Antibody substitutions against a bacterial stress-response A/B barrel protein

The target is a bacterial stress-response A/B barrel domain-containing protein, or possibly one domain of it. The site spans a helix, a glutamate-bearing loop and the adjoining strand, with a hydrophobic stretch near the N-terminus to one side. All structures and binding effects described here are computed, not measured.

Target sequence: MLRVDLNQQGVLLMLKHLVFFKFKETTGPADIERLAEGLGKLPEKIELIREFVFGRDIIHSDRSYDFALVSMFDDLEAMRAYQVHPDHQRVVAHVKEICSSVIAVDFEC

Starting antibody Fv: VH: EVQLVESGGGLIQPGGSLRLSCSASEFTISDTRMTWVRQAPGKGLEWVSIIRIDGSTDYADSVKGRFSISRDDSRNTLYLQMNSLRAEDTAVYYCARGAPYRYRGRISFELDIWGQGTMVTVSS VL: QSALTQPPSASGSPGQSVTISCTGTRSDIGRDAYVSWYQQHPGKAPKLIISELNKRASGVPARFSGSKSGNRASLTVSGLQTEDEADYYCSSRAAGRSFRVFGTGTKVTVL

The two are predicted to dock like this:
Amino acid sequence: MLRVDLNQQGVLLMLKHLVFFKFKETTGPADIERLAEGLGKLPEKIELIREFVFGRDIIHSDRSYDFALVSMFDDLEAMRAYQVHPDHQRVVAHVKEICSSVIAVDFEC
Amino acid sequence: EVQLVESGGGLIQPGGSLRLSCSASEFTISDTRMTWVRQAPGKGLEWVSIIRIDGSTDYADSVKGRFSISRDDSRNTLYLQMNSLRAEDTAVYYCARGAPYRYRGRISFELDIWGQGTMVTVSS
Amino acid sequence: QSALTQPPSASGSPGQSVTISCTGTRSDIGRDAYVSWYQQHPGKAPKLIISELNKRASGVPARFSGSKSGNRASLTVSGLQTEDEADYYCSSRAAGRSFRVFGTGTKVTVL
């Protein structure tokens, strides 16, 4: 039997990709604005993206990261194509310059 | 008014070539996705090709290698070059604008403006 | 190219409701989402009615609504009027791809 991952409504599952960012102490407001601008352009350039929401943390607790991205793709193949897309890679290069930590969770829903 | 007008359709023999044009009014085609969709007589809609804002293109498998989508930004005009035409290419050809729709972080691209279509008949 | 399956026809009297289903294969519907709906009157170009986000296009009356259950989506036209007589096509992107798939089409007749 072919394995099919379905939600409780009987539809094929999609892939949720969550990314959390912690900025370096040297990171300033202009760096964060550039990140938001770079991310904001991706949904119009990369048709593989089904959902794309991001923003800064507002709680600032001991366990808080600084910024998060919530995204959704049809499957792992679509997400991997997104990850190697040139526009995404330009954003990744900026993330490497301004972030001290980046963590991710990927799950089917 | 925002409008798309196709032209260049006609009768052509199998193996022939034809170039369709799609002129846009009151919006800039290079700021949007542009799409060709065709409809064979009495049949449904079939996606044919897209050109994106960055100039990248894609084609349906049935036309890949034979059709070429392009645009001339100075004339605000979309083109479809059709080579090696076959009887099954007989259809009304529509150009359409792809516009982003957003809701609660979700994104879709919809064909919100269509031209009137131009008829291409491929027959001996 | 895969197609979304629709009934070939549907009918109703003025003031009644008509519901059109749209069912995809697993490769055509890879997520829990609505589909787009397009209306086409004879001899005219298609017109967007409802987006994949289940939002009516500008100027579309509220009597047009979309719904979904499993890998089936539906368009309901309530308060049916004579001008609603047309062909209706559902559409979605193929799962994991940028290509667009259209349904087989449904002819709605107003009796």

Numbering is sequential along each chain. Antibody residues are marked VH or VL, and unmarked residues are the target's.

In the starting model, VH Arg33 and VH Arg52 form salt bridges with Glu47, and VH Arg102 forms one with Glu44. In CDR-H3, VH Gly105 and VH Ile107 make backbone hydrogen bonds with Phe52 and Arg50. CDR-L1 rests on Val11, Leu12 and Met14, while CDR-L3 reaches Glu47, Arg50, Asp74 and Glu77. Each candidate is compared with the baseline, the best design up to that point.

The predicted effect of VH R33L with VL R31T is that binding gets much weaker. In the baseline, VH Arg33 in CDR-H1 pairs with Glu47 and hydrogen-bonds to the Glu44 backbone, and VL Arg31 in CDR-L1 lies against Met14. Leucine can supply neither polar interaction, and threonine has less reach. The candidate cannot be placed reliably, so the damage cannot be divided between the substitutions.

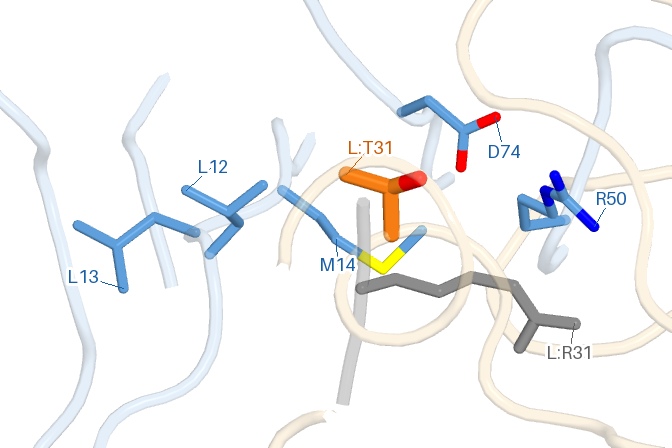
VL R31T laid onto the baseline pose near Met14 and Asp74, with the old side chain gray, the new one orange and target residues blue. Dashes in these pictures mark polar contacts in a single prediction; a bond that most other predictions lack is treated as absent in the text.

The variant with VH R33I, VH I107V and VL G96R is predicted to perform far worse than the baseline. Isoleucine removes the charge facing Glu47, valine shortens the side chain resting on Pro43, and arginine adds bulk where VL Gly96 bonds to Asp74 through its backbone. Any of these could explain why no dependable pose emerges.

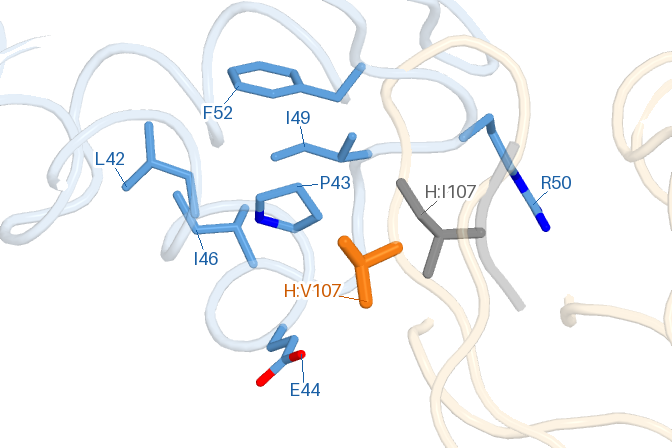
VH I107V laid onto the baseline pose near Pro43, Glu44 and Arg50.

For VH R102I with VL S98G, the model predicts severely impaired binding. Isoleucine cannot replace the salt bridge from VH Arg102 to Glu44, and glycine removes the VL Ser98 side chain that lies against Glu47. Support for both glutamates is presumably lost together, though the new pose is too uncertain to confirm this.

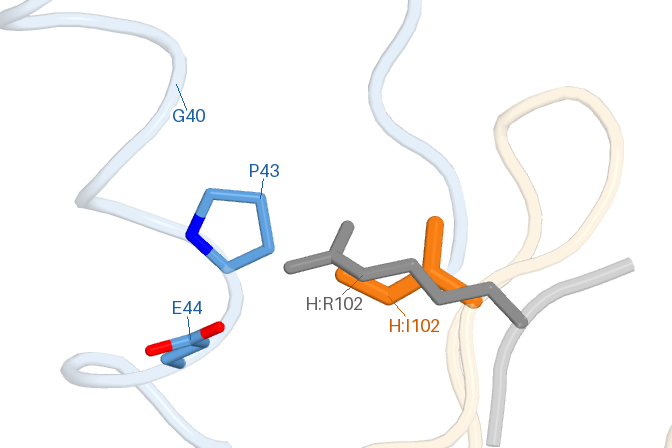
VH R102I with Gly40, Pro43 and Glu44.

Calculations indicate that VH E110A, VL Y34F and VL A57P together disfavor complex formation. These positions, in CDR-H3, CDR-L1 and CDR-L2, make no consistent contact with the target, and the candidate has no reliable pose. The contacts do not explain the result, although altered loop shape is a possibility.

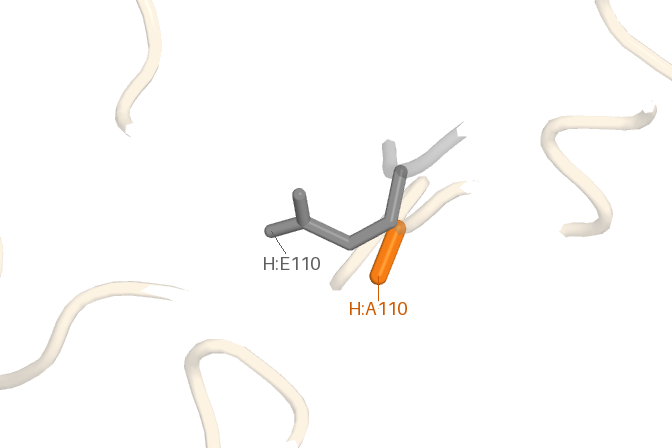
VH E110A, with no target residue close enough to draw.

The expected effect of VH R33K, VH G105Y and VL D32Q is much weaker binding. Lysine keeps the charge facing Glu47 but has fewer hydrogen-bonding options than arginine. Tyrosine may strain or crowd the backbone pairing of VH Gly105 with Phe52, and glutamine alters the VL residue resting on Val11. With three changes and no trustworthy pose, lysine itself cannot be ruled out.

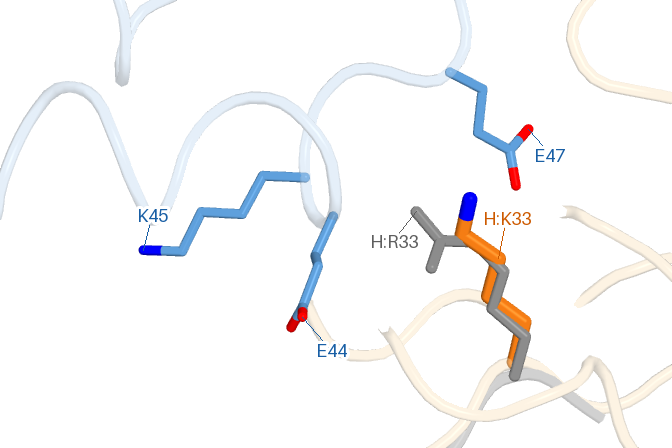
VH R33K laid onto the baseline pose near Glu44, Lys45 and Glu47.

The VL R93Y and VL S98H variant is expected to perform far worse than the baseline. VL Arg93 hydrogen-bonds to the Glu47 backbone despite sitting near the like-charged Arg50, and VL Ser98 touches Glu47. Tyrosine would remove that repulsion, but two rings may fit poorly against this loop. The modelled placement is unreliable.

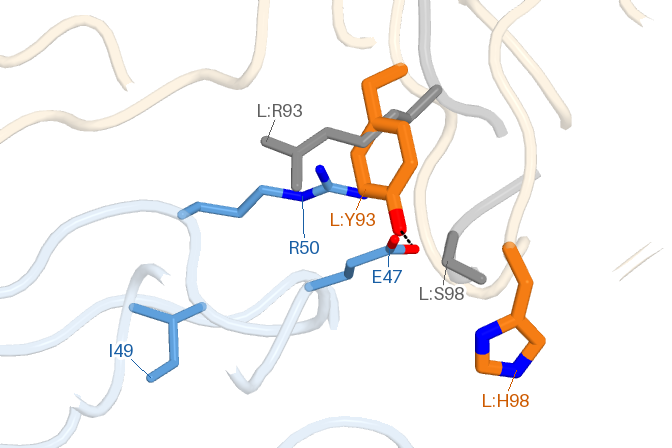
VL R93Y and VL S98H with Glu47, Ile49 and Arg50.

For VH G98D with VL R26I, the model predicts improved binding. VL Ile26 lies against Leu12 as the arginine did, a reasonable hydrophobic match, while VH position 98 has no lasting target contact before or after. Nearby in CDR-H3, VH Pro100 now rests on Glu44, and VH Arg102 gains contact with Pro43 and a hydrogen bond to the Gly40 backbone. VH Arg33 loses its Glu44 hydrogen bond and its packing on Glu47, and VL Arg93 no longer presses on Arg50. CDR-H3 may sit better on the helix, but neither substitution can be credited alone. Both enter the baseline.

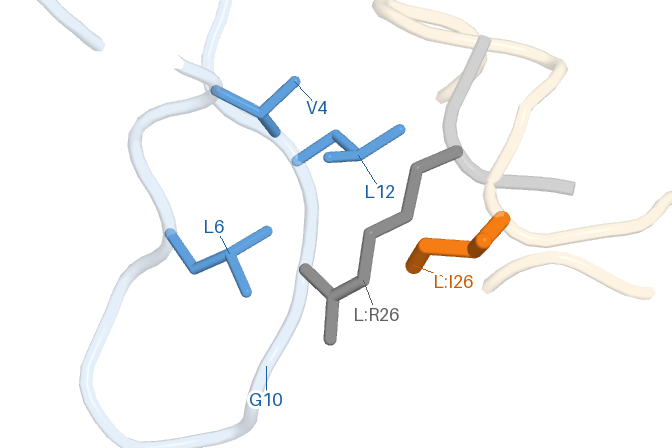
VL R26I with Val4, Leu6, Gly10 and Leu12.

Calculations indicate that VH R102K, VL R93K and VL R97G together disfavor the complex. VH Lys102 only grazes Gly40 and Pro43 and loses the Glu44 salt bridge, suggesting that charge alone is insufficient there. VL Lys93 keeps the hydrogen bond to the Glu47 backbone, and VL Gly97 gives up only a marginal contact with Glu47. VH Arg52 and VH Phe109 also stop packing on Glu47, and a new backbone bond between VL Gly30 and Leu12 apparently fails to compensate.

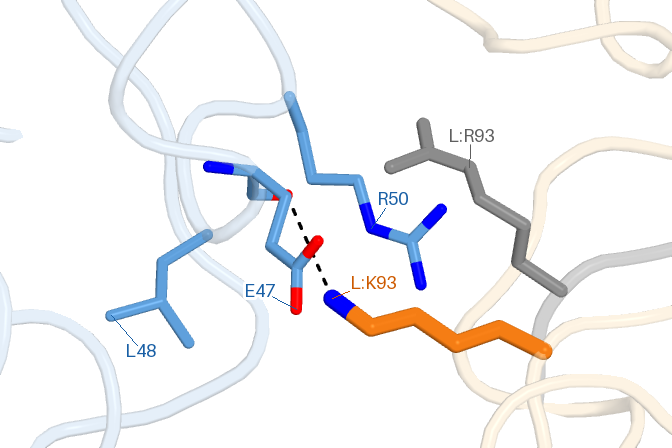
VL R93K with Glu47, Leu48 and Arg50.

The predicted effect of VH R106F with VL G30F is stronger binding. In the baseline, VH Arg106 lies along Glu51 and forms a salt bridge with it. Phenylalanine gives up the bridge but covers both Glu51 and Met72, and the added nonpolar contact plausibly outweighs the lost charge pair. VL Gly30 only brushes Leu12, and VL Phe30 has no steady contact, so any contribution from it is probably indirect. Both substitutions are carried forward.

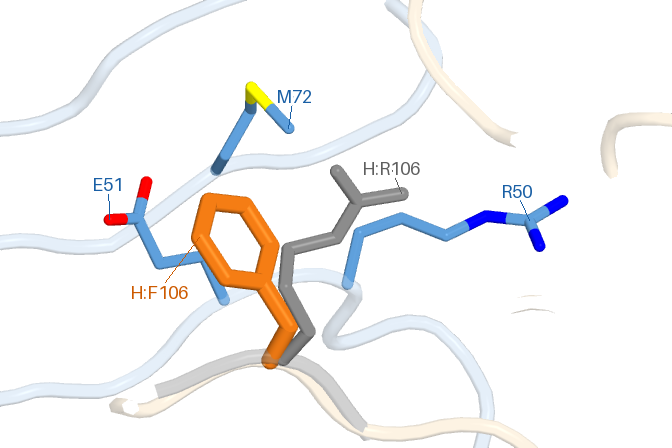
VH R106F with Arg50, Glu51 and Met72.

The VH R33G and VL S98A variant is predicted to perform far worse than the baseline. Both substitutions remove partners of Glu47: the VH Arg33 salt bridge and the VL Ser98 hydroxyl, which probably supplies the hydrogen bond seen in this baseline. No reliable pose remains, consistent with Glu47 needing polar partners.

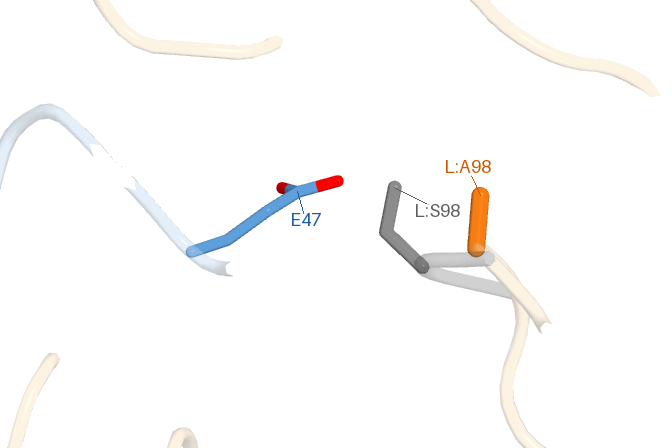
VL S98A laid onto the baseline pose beside Glu47.

For VH R52A, VH G105L and VL I29F, the model predicts severely impaired binding. Alanine removes the CDR-H2 salt bridge to Glu47, leucine adds a side chain at the backbone pairing with Phe52, and phenylalanine enlarges a VL residue that only skims Val11 and Leu12. The first two are the likelier causes, but the pose is too uncertain to tell.

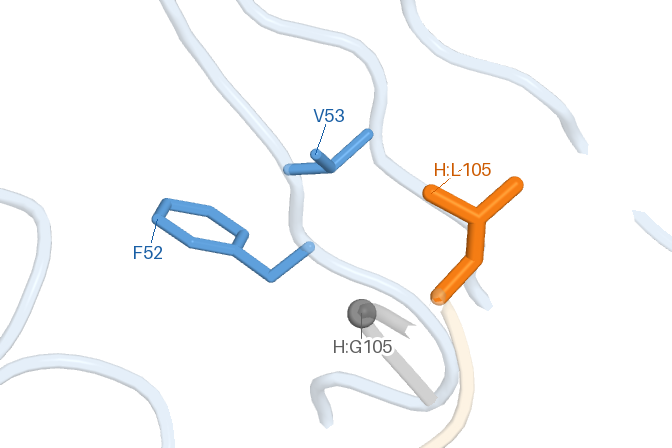
VH G105L with Phe52 and Val53.

Calculations indicate that VH R52Y with VL R31S strongly disfavors complex formation. Tyrosine cannot reproduce the VH Arg52 salt bridge to Glu47. Serine is too short to match VL Arg31, which in this baseline lies against Val11, Met14 and Asp74 and pairs with the Asp74 charge. Without a dependable pose, the two effects cannot be separated.

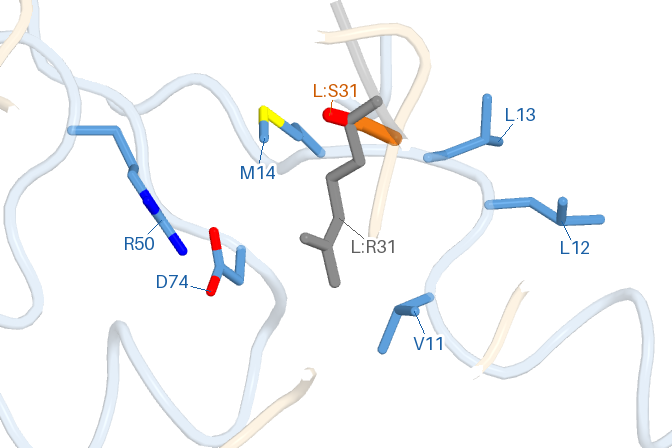
VL R31S laid onto the baseline pose near Val11, Met14 and Asp74.

The computed effect of VH F106I with VL S98K is much weaker binding. VH Ile106 keeps contact with Glu51 but loses Met72, so hydrophobicity without the ring's reach may not suffice. VL Lys98, despite its complementary charge, loses the serine's hydrogen bond and packing with Glu47. A new salt bridge from VL Arg97 to Asp74 does not rescue the candidate.

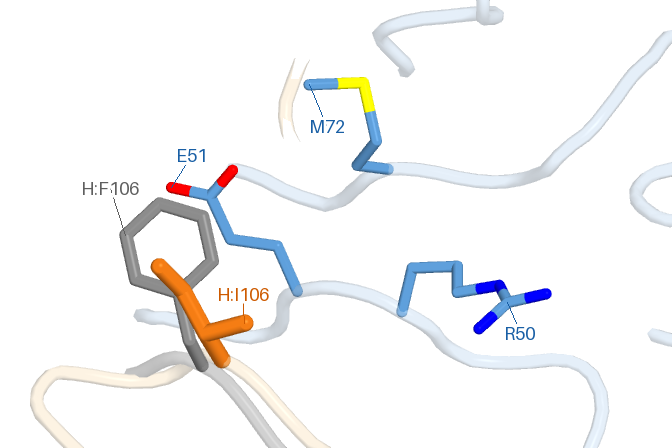
VH F106I with Arg50, Glu51 and Met72.

The variant with VL I26R, VL R31N and VL Y34F is predicted to perform better than the baseline. VL position 26 regains its original arginine, and neither residue now holds a steady target contact. VL Asn31 keeps Val11 but gives up Met14 and the Asp74 salt bridge, while VL Phe34 just reaches Met72. These contacts do not explain the gain. They do suggest that VL Arg31 is dispensable, and that the earlier losses involving it owe more to the accompanying changes at VH Arg33 and VH Arg52. All three substitutions are kept.

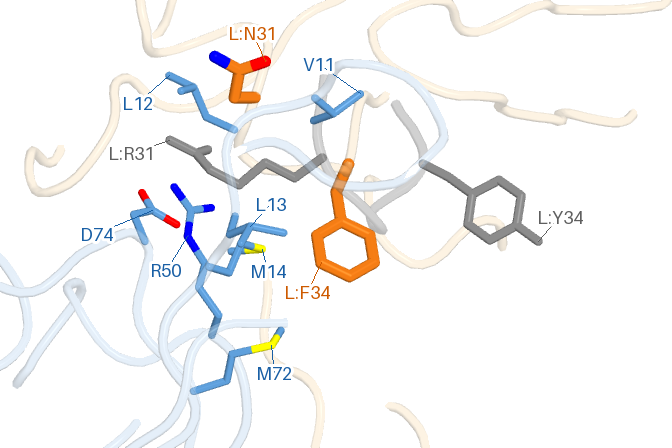
VL R31N and VL Y34F with Val11, Met14, Met72 and Asp74.

This candidate is the best overall and is predicted to bind far better than the start, with moderate confidence in its interface. It carries VH G98D, VH R106F, VL G30F, VL R31N and VL Y34F.

Final design: VH: EVQLVESGGGLIQPGGSLRLSCSASEFTISDTRMTWVRQAPGKGLEWVSIIRIDGSTDYADSVKGRFSISRDDSRNTLYLQMNSLRAEDTAVYYCARDAPYRYRGFISFELDIWGQGTMVTVSS VL: QSALTQPPSASGSPGQSVTISCTGTRSDIFNDAFVSWYQQHPGKAPKLIISELNKRASGVPARFSGSKSGNRASLTVSGLQTEDEADYYCSSRAAGRSFRVFGTGTKVTVL

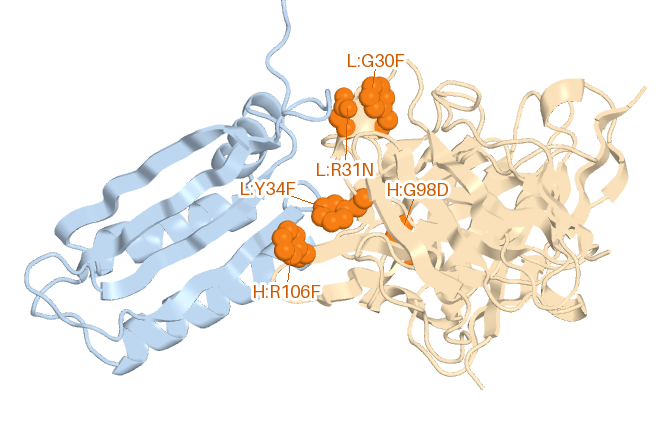
The final complex, with the target pale blue, the antibody pale orange and side chains that differ from the start as orange spheres.

The predictions favor a binder that surrounds Glu47 with arginines at VH 33 and VH 52, a small hydroxyl side chain at VL 98 and a backbone-binding donor at VL 93. Glu44 is best served by arginine at VH 102, with VH Pro100 and VH Phe109 packed alongside. At the strand, they favor glycine at VH 105 and isoleucine at VH 107 for backbone pairing, and an aromatic ring at VH 106 across Glu51 and Met72. VL Gly96 to Asp74, VL Arg97 to Glu77 and VL Glu52 to Arg50 complete the polar rim of the final model, while CDR-L1 appears more tolerant of change. The changes to avoid are replacing the arginines that face Glu44 and Glu47, altering VL Ser98 and adding bulk at VH Gly105, although each was tested only alongside other substitutions.